# A nanobody against an acyl carrier protein

The target was an acyl carrier protein from Desulfovibrionaceae.

Target sequence: MQQKTPEEFLQFLADVLMYDEAPLAMQEPFPALVFDSTGKLMLAAAVEQEYGFSLSLDDLVSCRTPGEVYELINKRA

Starting nanobody, numbered sequentially along the chain: QVQLVESGGGLVQAGGSLRLSCAASGRTRYIDNYGWFRQAPGKERESVAAINESSGDTHYADSVKGRFTISRDNSKNTVYLQMNSLKPEDTAVYYCAAVPLPLKFIEGNVRYWGQGTQVTVSS

Structure prediction before any mutation:
């Protein structure tokens, strides 16, 4: 199981969400238009491709920050 | 960033052929569909053809089926549109488009566009 560093994880999120306008931060909320229902679908698919397990949209709706997604993914690992 | 660069457009007589190319570069890891849209003067942009990276599945607009073929060269990260039996109604600006995993190939889901290449079919 490969675990990303926080910096690697933030870059992974930027790549997945196609977001380069500003740096994402672990403890700051996602920009609202970035992590909408479409963004969550894209992230769930990318997580399945990278880590081999499924996240539900329900799992992701409880996440407000990149750090919360990071902890969710690491817990499933 | 992903960059899409089209080439191969031009002027051709009806019944002729052209091959369009779209070279993709940059961070393409999470793109799952590539394809082509076109826009004729005074008309809305329409989907022409798409290819799925994972399955190799292709889709075509009814107006081009049997005449156009989309394909991909994985080694060059390049998508091609072979256009045969061209008609004046195929005259348009052709745009390469990329859609991220897992979204369907529709205009509203396109995240990266090429700048377009003009195809003109004269009678």
């Amino acid at each position: 199981m490969q675990q990303k560093t926080p910096e690697e994880f933030l870059q992974f999120l930027a790549d997945v969400l196609m977001y380069d306008e500003a740096p994402l931060a672990m403890q700051e909320p996602f920009p609202a238009l970035v992590f909408d229902s479409t963004g969550k679908l894209m992230l769930a698919a990318a997580v399945e491709q990278e880590y081999g397990f499924s996240l539900s949209l329900d799992d992701l709706v409880s996440c407000r920050t990149p750090g919360e997604v990071y902890e969710l993914i690491n817990k499933r690992a | 960033q992903v960059q899409l660069v089209e080439s191969g457009g031009g002027l051709v007589q009806a019944g002729g052929s052209l091959r369009l190319s779209c070279a993709a570069s940059g961070r393409t890891r999470y793109i799952d569909n590539y394809g082509w849209f076109r826009q004729a003067p005074g008309k809305e942009r329409e989907s022409v053809a798409a290819i799925n990276e994972s399955s190799g599945d292709t889709h075509y607009a009814d107006s081009v089926k049997g005449r156009f073929t989309i394909s991909r060269d994985n080694s060059k990260n390049t998508v091609y549109l072979q256009m045969n039996s061209l008609k004046p109604e195929d005259t348009a600006v052709y745009y390469c488009a990329a859609v991220p995993l897992p979204l369907k190939f529709i205009e509203g889901n396109v995240r990266y566009w090429g700048q377009g290449t003009q195809v003109t079919v004269s009678s």

All structures and outcomes here were computed rather than measured, so every statement about binding is a prediction based on a modelled interface.

## CDR1 and CDR3

The first round made a single edit to the nanobody, D32N, at a CDR1 aspartate with no lasting hold on the target. Predicted affinity rose, and the variant became the parent sequence. N32 made no steady contact either, and the nanobody's R27 actually lost a salt bridge to the target's D20. The contacts did not explain the gain, although shedding a negative charge may have helped against this acidic protein.

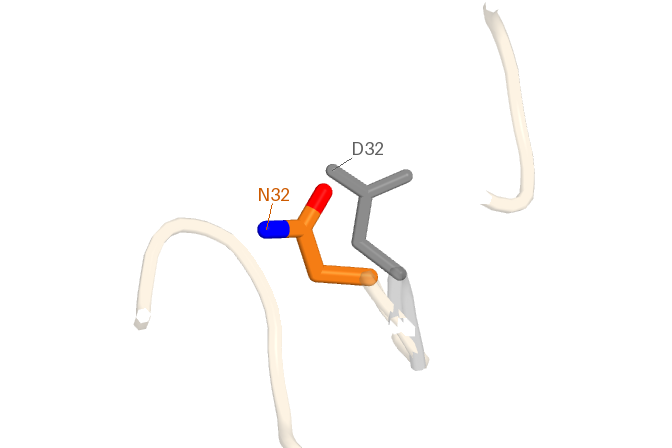
The D32N edit, with the old side chain in gray and the new in orange; target residues, blue in the close-ups, are too distant to appear here. Only one of the repeated predictions is pictured each time, with dashes for its possible hydrogen bonds; only those that persist from model to model count as bonds in the text.

Round two combined R27V, P100L and L103W. In CDR1, R27 had touched the target's Q11 and formed a salt bridge with its D15. In CDR3, P100 had rested against the target's M18 and M42, and L103 against its T38 and M42. The variant was predicted to bind far more weakly, and could not be placed reliably on the target. Lost charge pairing or crowding around M42 might have been responsible.

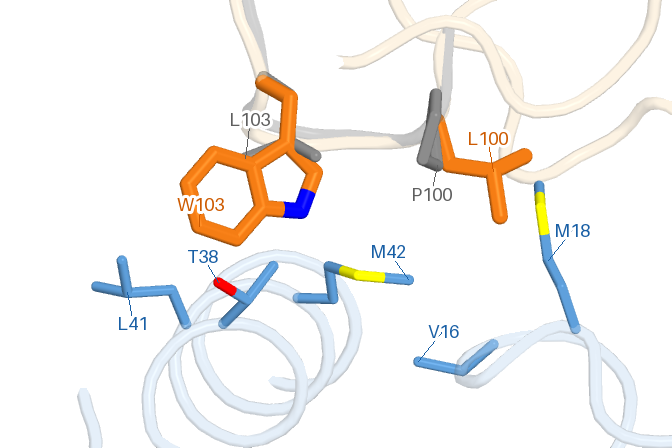
L103W and P100L, overlaid on the parent's pose, with target residues V16, M18, T38, L41 and M42.

Next came R29G, L103F and R111K. R29, in CDR1, had made a salt bridge with the target's E50, while in CDR3 both L103 and R111 reached its M42, with L103 also touching T38 and R111 also touching M18. The modelled interaction got much weaker. G29 offered only a backbone hydrogen bond to the target's Q49, F103 kept the leucine's partners, and K111 retained only M18. The missing salt bridge was a plausible cause, though not an isolated one.

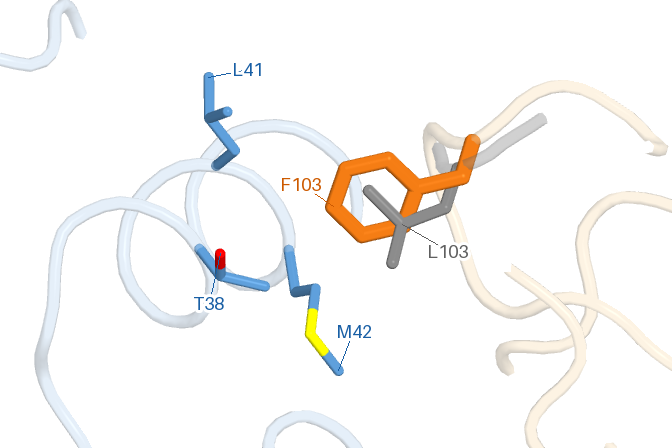
L103F beside the target's T38, L41 and M42.

## The target's helical face

Round four tried Y30W, L101F and K104P. Y30, in CDR1, had lain against the target's F12, D15, V16 and A46 and hydrogen-bonded to its E50. In CDR3, L101 had touched the target's A45 and Q49, while K104 had no regular partner. Together the edits were predicted to improve binding, and all three entered the parent sequence.

W30 gave up the hydrogen bond but kept the other contacts and added the target's Q49. F101 covered the target's A45 and A46, and P104 stayed out of contact. Elsewhere, R111 gained hydrogen bonds to the target's backbone at L17 and M18. Alanines leave room on a helix surface, which broad aromatic rings may have filled well, but no single edit could be credited.

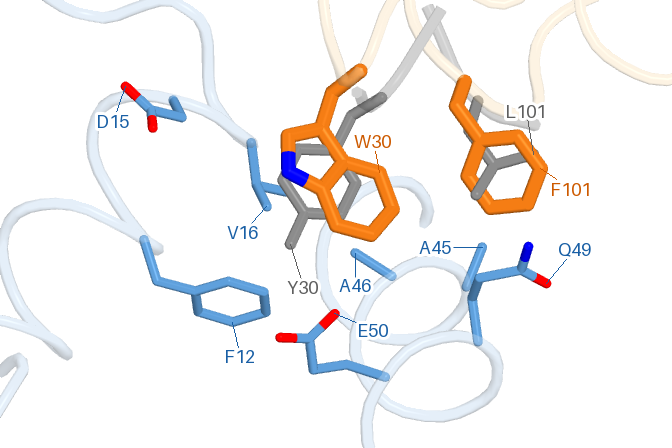
Y30W and L101F among the target's F12, D15, V16, A45, A46, Q49 and E50.

In round five, W30Y and F101L restored the earlier side chains over that face, where W30 had spanned the target's F12, D15, V16, A46 and Q49 and F101 its A45 and A46. With them came I106T, at a CDR3 position lacking steady contact. Predicted affinity fell. Y30 recovered its hydrogen bond to the target's E50, L101 touched only A45, and T106 found no partner. This suggested that aromatic coverage was worth more than the hydrogen bond, though the threonine may have contributed.

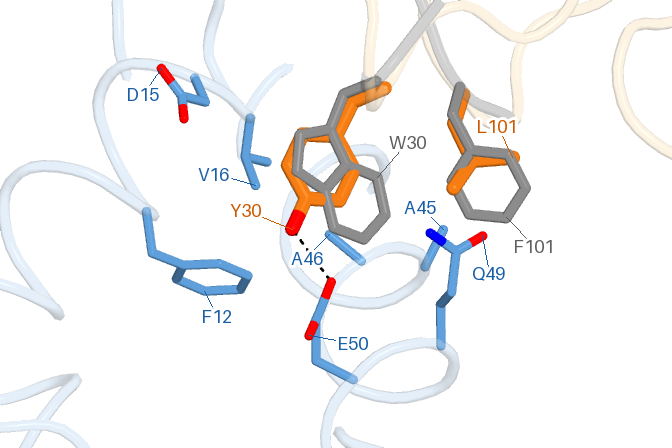
W30Y and F101L with target residues F12, D15, V16, A45, A46, Q49 and E50.

## Around the target's M18 and M42

Round six changed only I31, a CDR1 residue that leaned on the target's M18, through the edit I31Y. By the score, the result was far inferior to the parent sequence. The model gave no trustworthy arrangement of the complex. Several nanobody side chains already gathered around that methionine, so there may have been no room for a tyrosine ring.

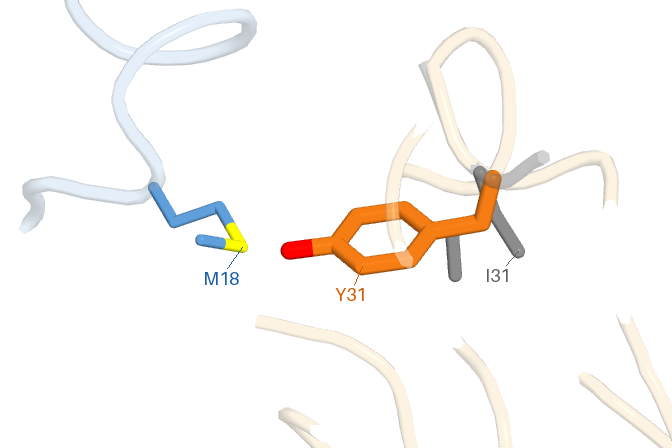
I31Y next to the target's M18.

The seventh round brought R27H, P102A and L103F. R27 had paired with the target's D15, while P102 in CDR3 had touched its M42 and A45, and L103 its T38 and M42. These edits were predicted to impair binding severely, and the docking became uncertain. Histidine is short and mostly neutral, making it a poor substitute in a salt bridge, and alanine may have loosened the loop that proline held.

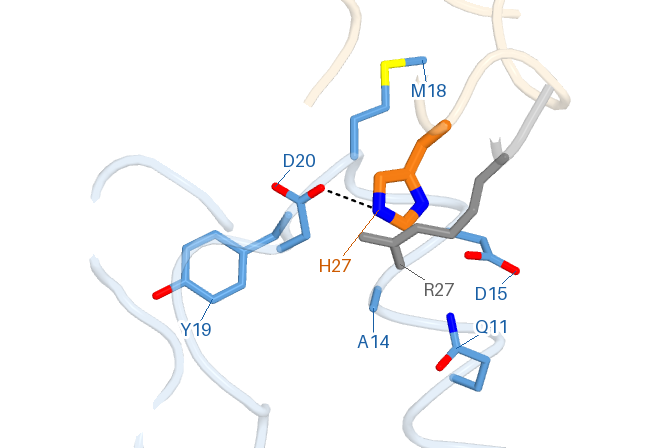
R27H near the target's Q11, A14, D15, M18, Y19 and D20.

## The periphery and the core contacts

Round eight edited three residues with no persistent target contact: N33A in CDR1, E53K in CDR2 and I106V in CDR3. This variant was predicted to bind more tightly and took over as the parent sequence. None of the new side chains settled against the target, and R111 lost its hydrogen bond to the backbone of the target's M18. The contacts offered no explanation; a more positive charge or subtly altered loop shapes were possibilities.

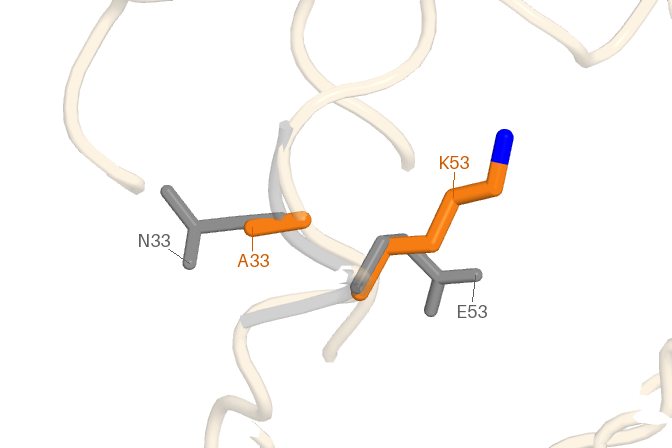
N33A and E53K, with no target residue near enough to draw.

In round nine, P100V alone replaced the proline lying against the target's M18 and M42. Predicted affinity dropped sharply, and no dependable binding geometry emerged. Valine is also small and nonpolar, so hydrophobicity alone seemed insufficient here. The proline ring probably supplied a particular shape or restrained the CDR3 backbone.

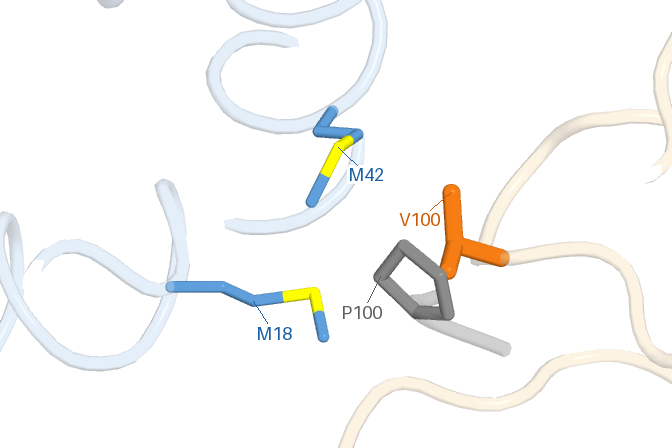
P100V with the target's M18 and M42.

Round ten returned three positions to their starting residues with W30Y, N32D and P104K. Only W30 had been in steady contact, against the target's F12, D15, V16, A46 and Q49. The modelled interaction weakened greatly. Y30 hydrogen-bonded to the target's E50 but missed Q49, while D32 and K104 made no lasting contacts. R27 also lost the target's Q11, and F101 its A46. Although F101 was retained, it evidently could not compensate for these reversals.

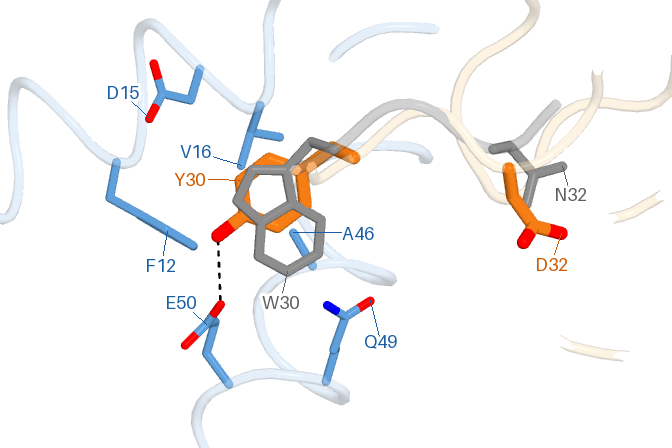
W30Y and N32D, shown with the target's F12, D15, V16, A46, Q49 and E50.

## The target's E50 and its M18 loop

Round eleven joined R29Y, R111I and Y112L. R29 had formed the salt bridge to the target's E50. R111 had hydrogen-bonded to the backbone of the target's L17 and, like its CDR3 neighbor Y112, had touched M18. The variant was far inferior by the score, with a position on the target too uncertain to interpret. Neither arginine's replacement carried a charge, and isoleucine has no side-chain hydrogen-bond donor, so polar anchors may have gone from both loops.

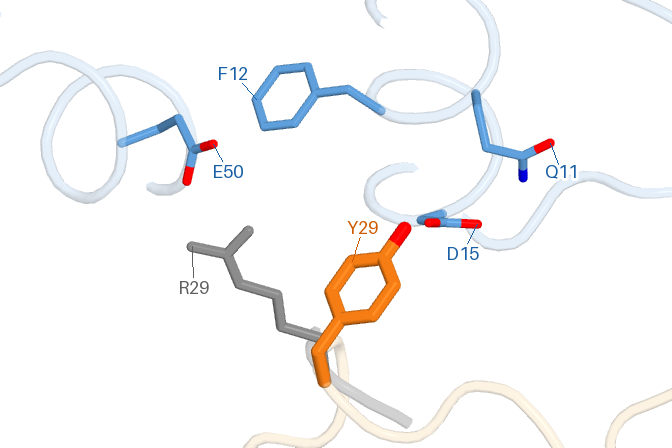
R29Y, superimposed on the parent's pose, with the target's Q11, F12, D15 and E50.

The twelfth round changed only the arginine paired with the target's E50, through R29N. This edit was predicted to impair binding. The shorter, neutral asparagine made no steady contact with the target. Because nothing else was edited, the comparison gave the clearest evidence that arginine's reach and charge were useful here.

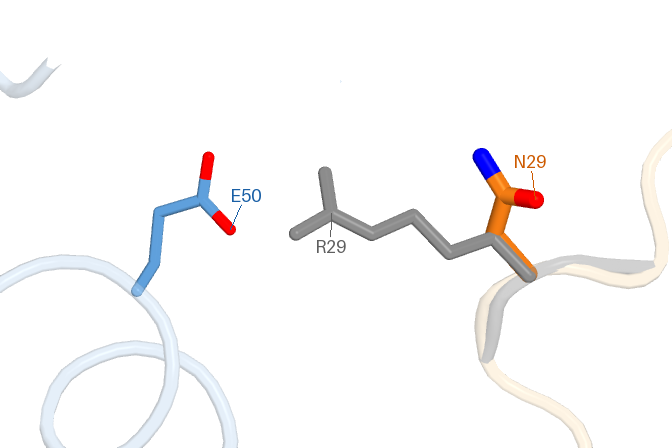
R29N and the target's E50.

For round thirteen, the edits were W30F, P100K and R111N. W30 had covered the target's helices around F12, V16 and A46, P100 had touched its M18 and M42, and R111 had engaged its L17 backbone and M18. Predicted affinity fell a long way, and the model did not settle on a convincing complex. A smaller ring, a charge beside the methionines and a shortened hydrogen-bond donor could each have been costly.

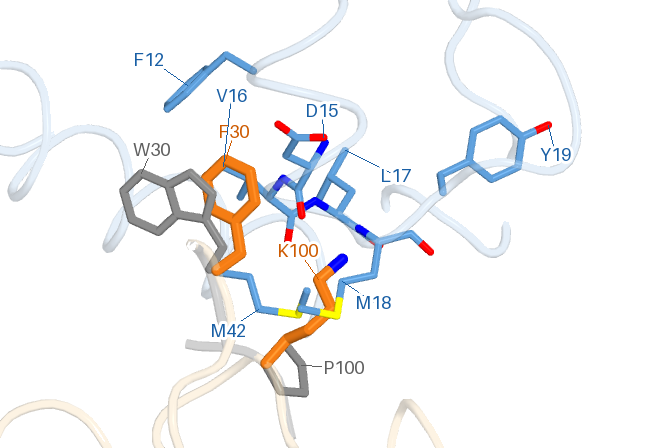
W30F and P100K, laid over the parent's pose, with target residues F12, D15, V16, L17, M18, Y19 and M42.

Round fourteen made R29L, F101I and R111K, replacing the partners of the target's E50, of its A45 and A46, and of its L17 and M18, respectively. Much weaker binding was predicted, and the new contacts could not be assigned reliably. Leucine cannot form a salt bridge, and isoleucine lacks a flat ring. Lysine preserved the charge at 111 but perhaps not arginine's hydrogen-bonding geometry.

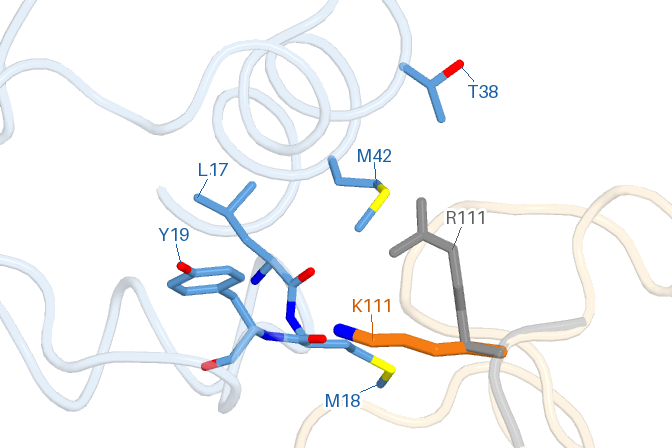
R111K, placed on the parent's pose, near the target's L17, M18, Y19, T38 and M42.

## Polar edges and nonpolar center

Round fifteen introduced R27P, F101Y and Y112D. R27 had met the target's Q11 and D15, F101 its A45 and A46, and Y112 its M18. The modelled interaction became far weaker, leaving the nanobody's placement in doubt. Proline could not keep the salt bridge, and aspartate was probably a poor neighbor for methionine on an acidic target. The effect of the added hydroxyl at 101 could not be separated out.

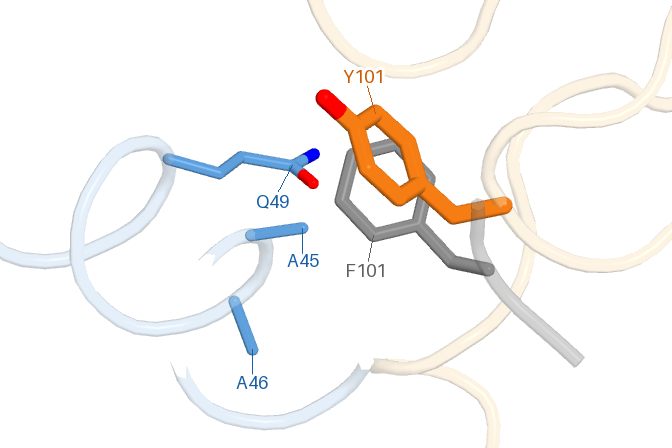
F101Y beside the target's A45, A46 and Q49.

R29H, L103S and R111F followed in round sixteen. The old side chains had engaged, in order, the target's E50, its T38 and M42, and its L17 backbone and M18. The combination was predicted to impair binding heavily and yielded no credible docked structure. A likely reading was mismatched chemistry: serine withdrew nonpolar surface from M42, while phenylalanine could not donate the hydrogen bond to L17.

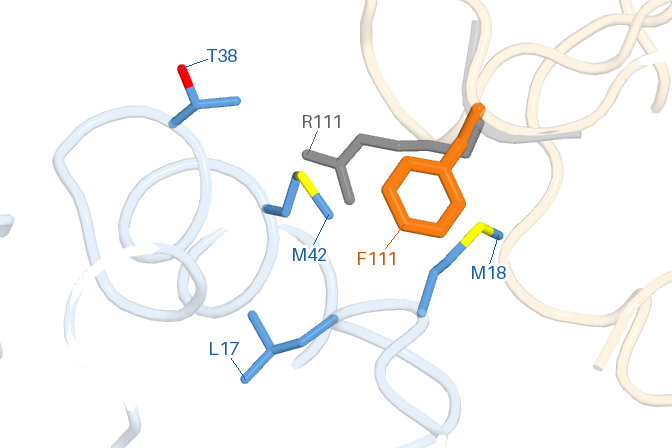
R111F, overlaid on the parent's pose, with the target's L17, M18, T38 and M42.

Round seventeen combined W30Y, F101L and P102V. The two aromatic residues had shared the helical face around the target's A46, and P102 had lain against its L41, M42 and A45. Predicted affinity fell steeply. Y30 regained the hydrogen bond to the target's E50 and L101 kept both alanines, but V102 missed A45 and L103 lost M42. The drop exceeded that in round five, hinting that P102 helped position the loop, although the other edits and the parent differed too.

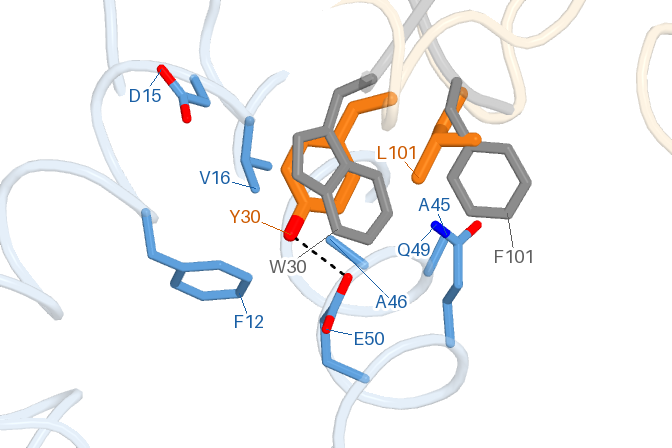
W30Y and F101L against the target's F12, D15, V16, A45, A46, Q49 and E50.

In round eighteen, P100K, R111N and Y112K all altered residues touching the target's M18; P100 had also reached M42, and R111 the L17 backbone. The variant was predicted to bind much more weakly, with no well-defined orientation. Extra positive charge apparently did not help when placed against this nonpolar patch.

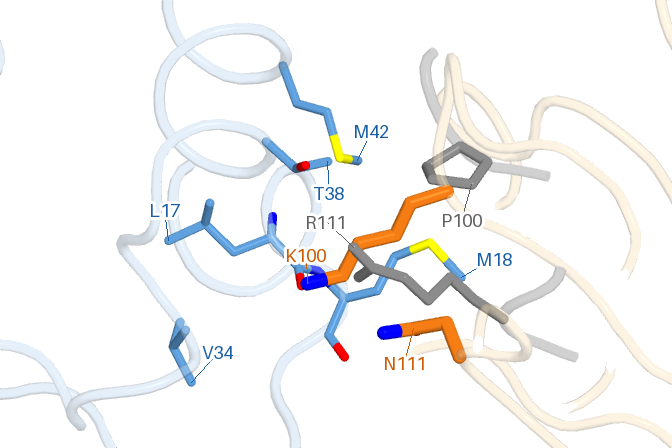
P100K and R111N with target residues L17, M18, V34, T38 and M42.

Round nineteen edited CDR1 with R27W, R29L and I31Y. The arginines had formed salt bridges with the target's D15 and E50, and I31 had touched its M18. By the score, the variant was greatly inferior, and its complex could not be modelled with confidence. I31Y had been damaging by itself, and removing both salt bridges was unlikely to have helped.

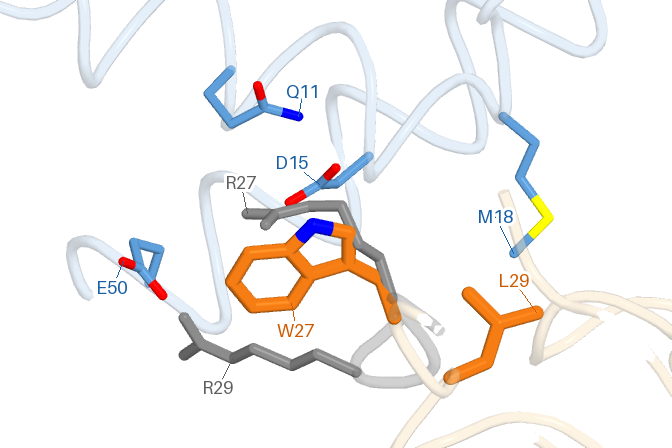
R27W and R29L, superimposed on the parent's pose, with the target's Q11, D15, M18 and E50.

## What the target wants from a binder

The best design was the parent sequence from round eight, carrying Y30W, D32N, N33A, E53K, L101F, K104P and I106V. It was predicted to bind far more tightly than the starting nanobody, through a confidently modelled interface. Its framework residue Q1 also hydrogen-bonded to the target's A14 backbone and D20.

Best sequence: QVQLVESGGGLVQAGGSLRLSCAASGRTRWINAYGWFRQAPGKERESVAAINKSSGDTHYADSVKGRFTISRDNSKNTVYLQMNSLKPEDTAVYYCAAVPFPLPFVEGNVRYWGQGTQVTVSS

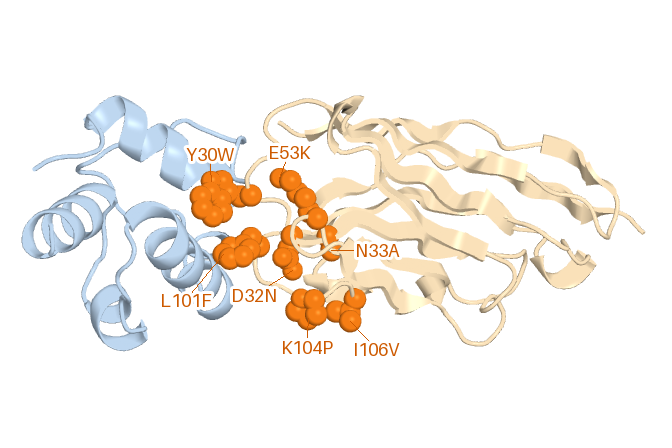
The whole complex, with the target in pale blue, the nanobody in pale orange and side chains that differ from the start as orange spheres.

The predictions favored a nonpolar center with positive charges at its edges. On the target's helices, they preferred the broad rings of W30 and F101 over the surface formed by F12, V16, A45 and A46. Around the target's M18 and M42, they favored keeping I31, P100, P102, L103 and Y112. At the edges, R27 and R29 paired with the target's D15 and E50, and R111 reached its L17 backbone. Single edits supported R29, I31 and P100 directly; the case for the others rested on combined edits.

The predictions argued against removing those arginines, replacing the prolines at 100 and 102, enlarging 31 or 103, and putting new charges against the methionines. Room for change lay mainly in the aromatic pair and outside the contact surface, where the favored variants carried less negative charge.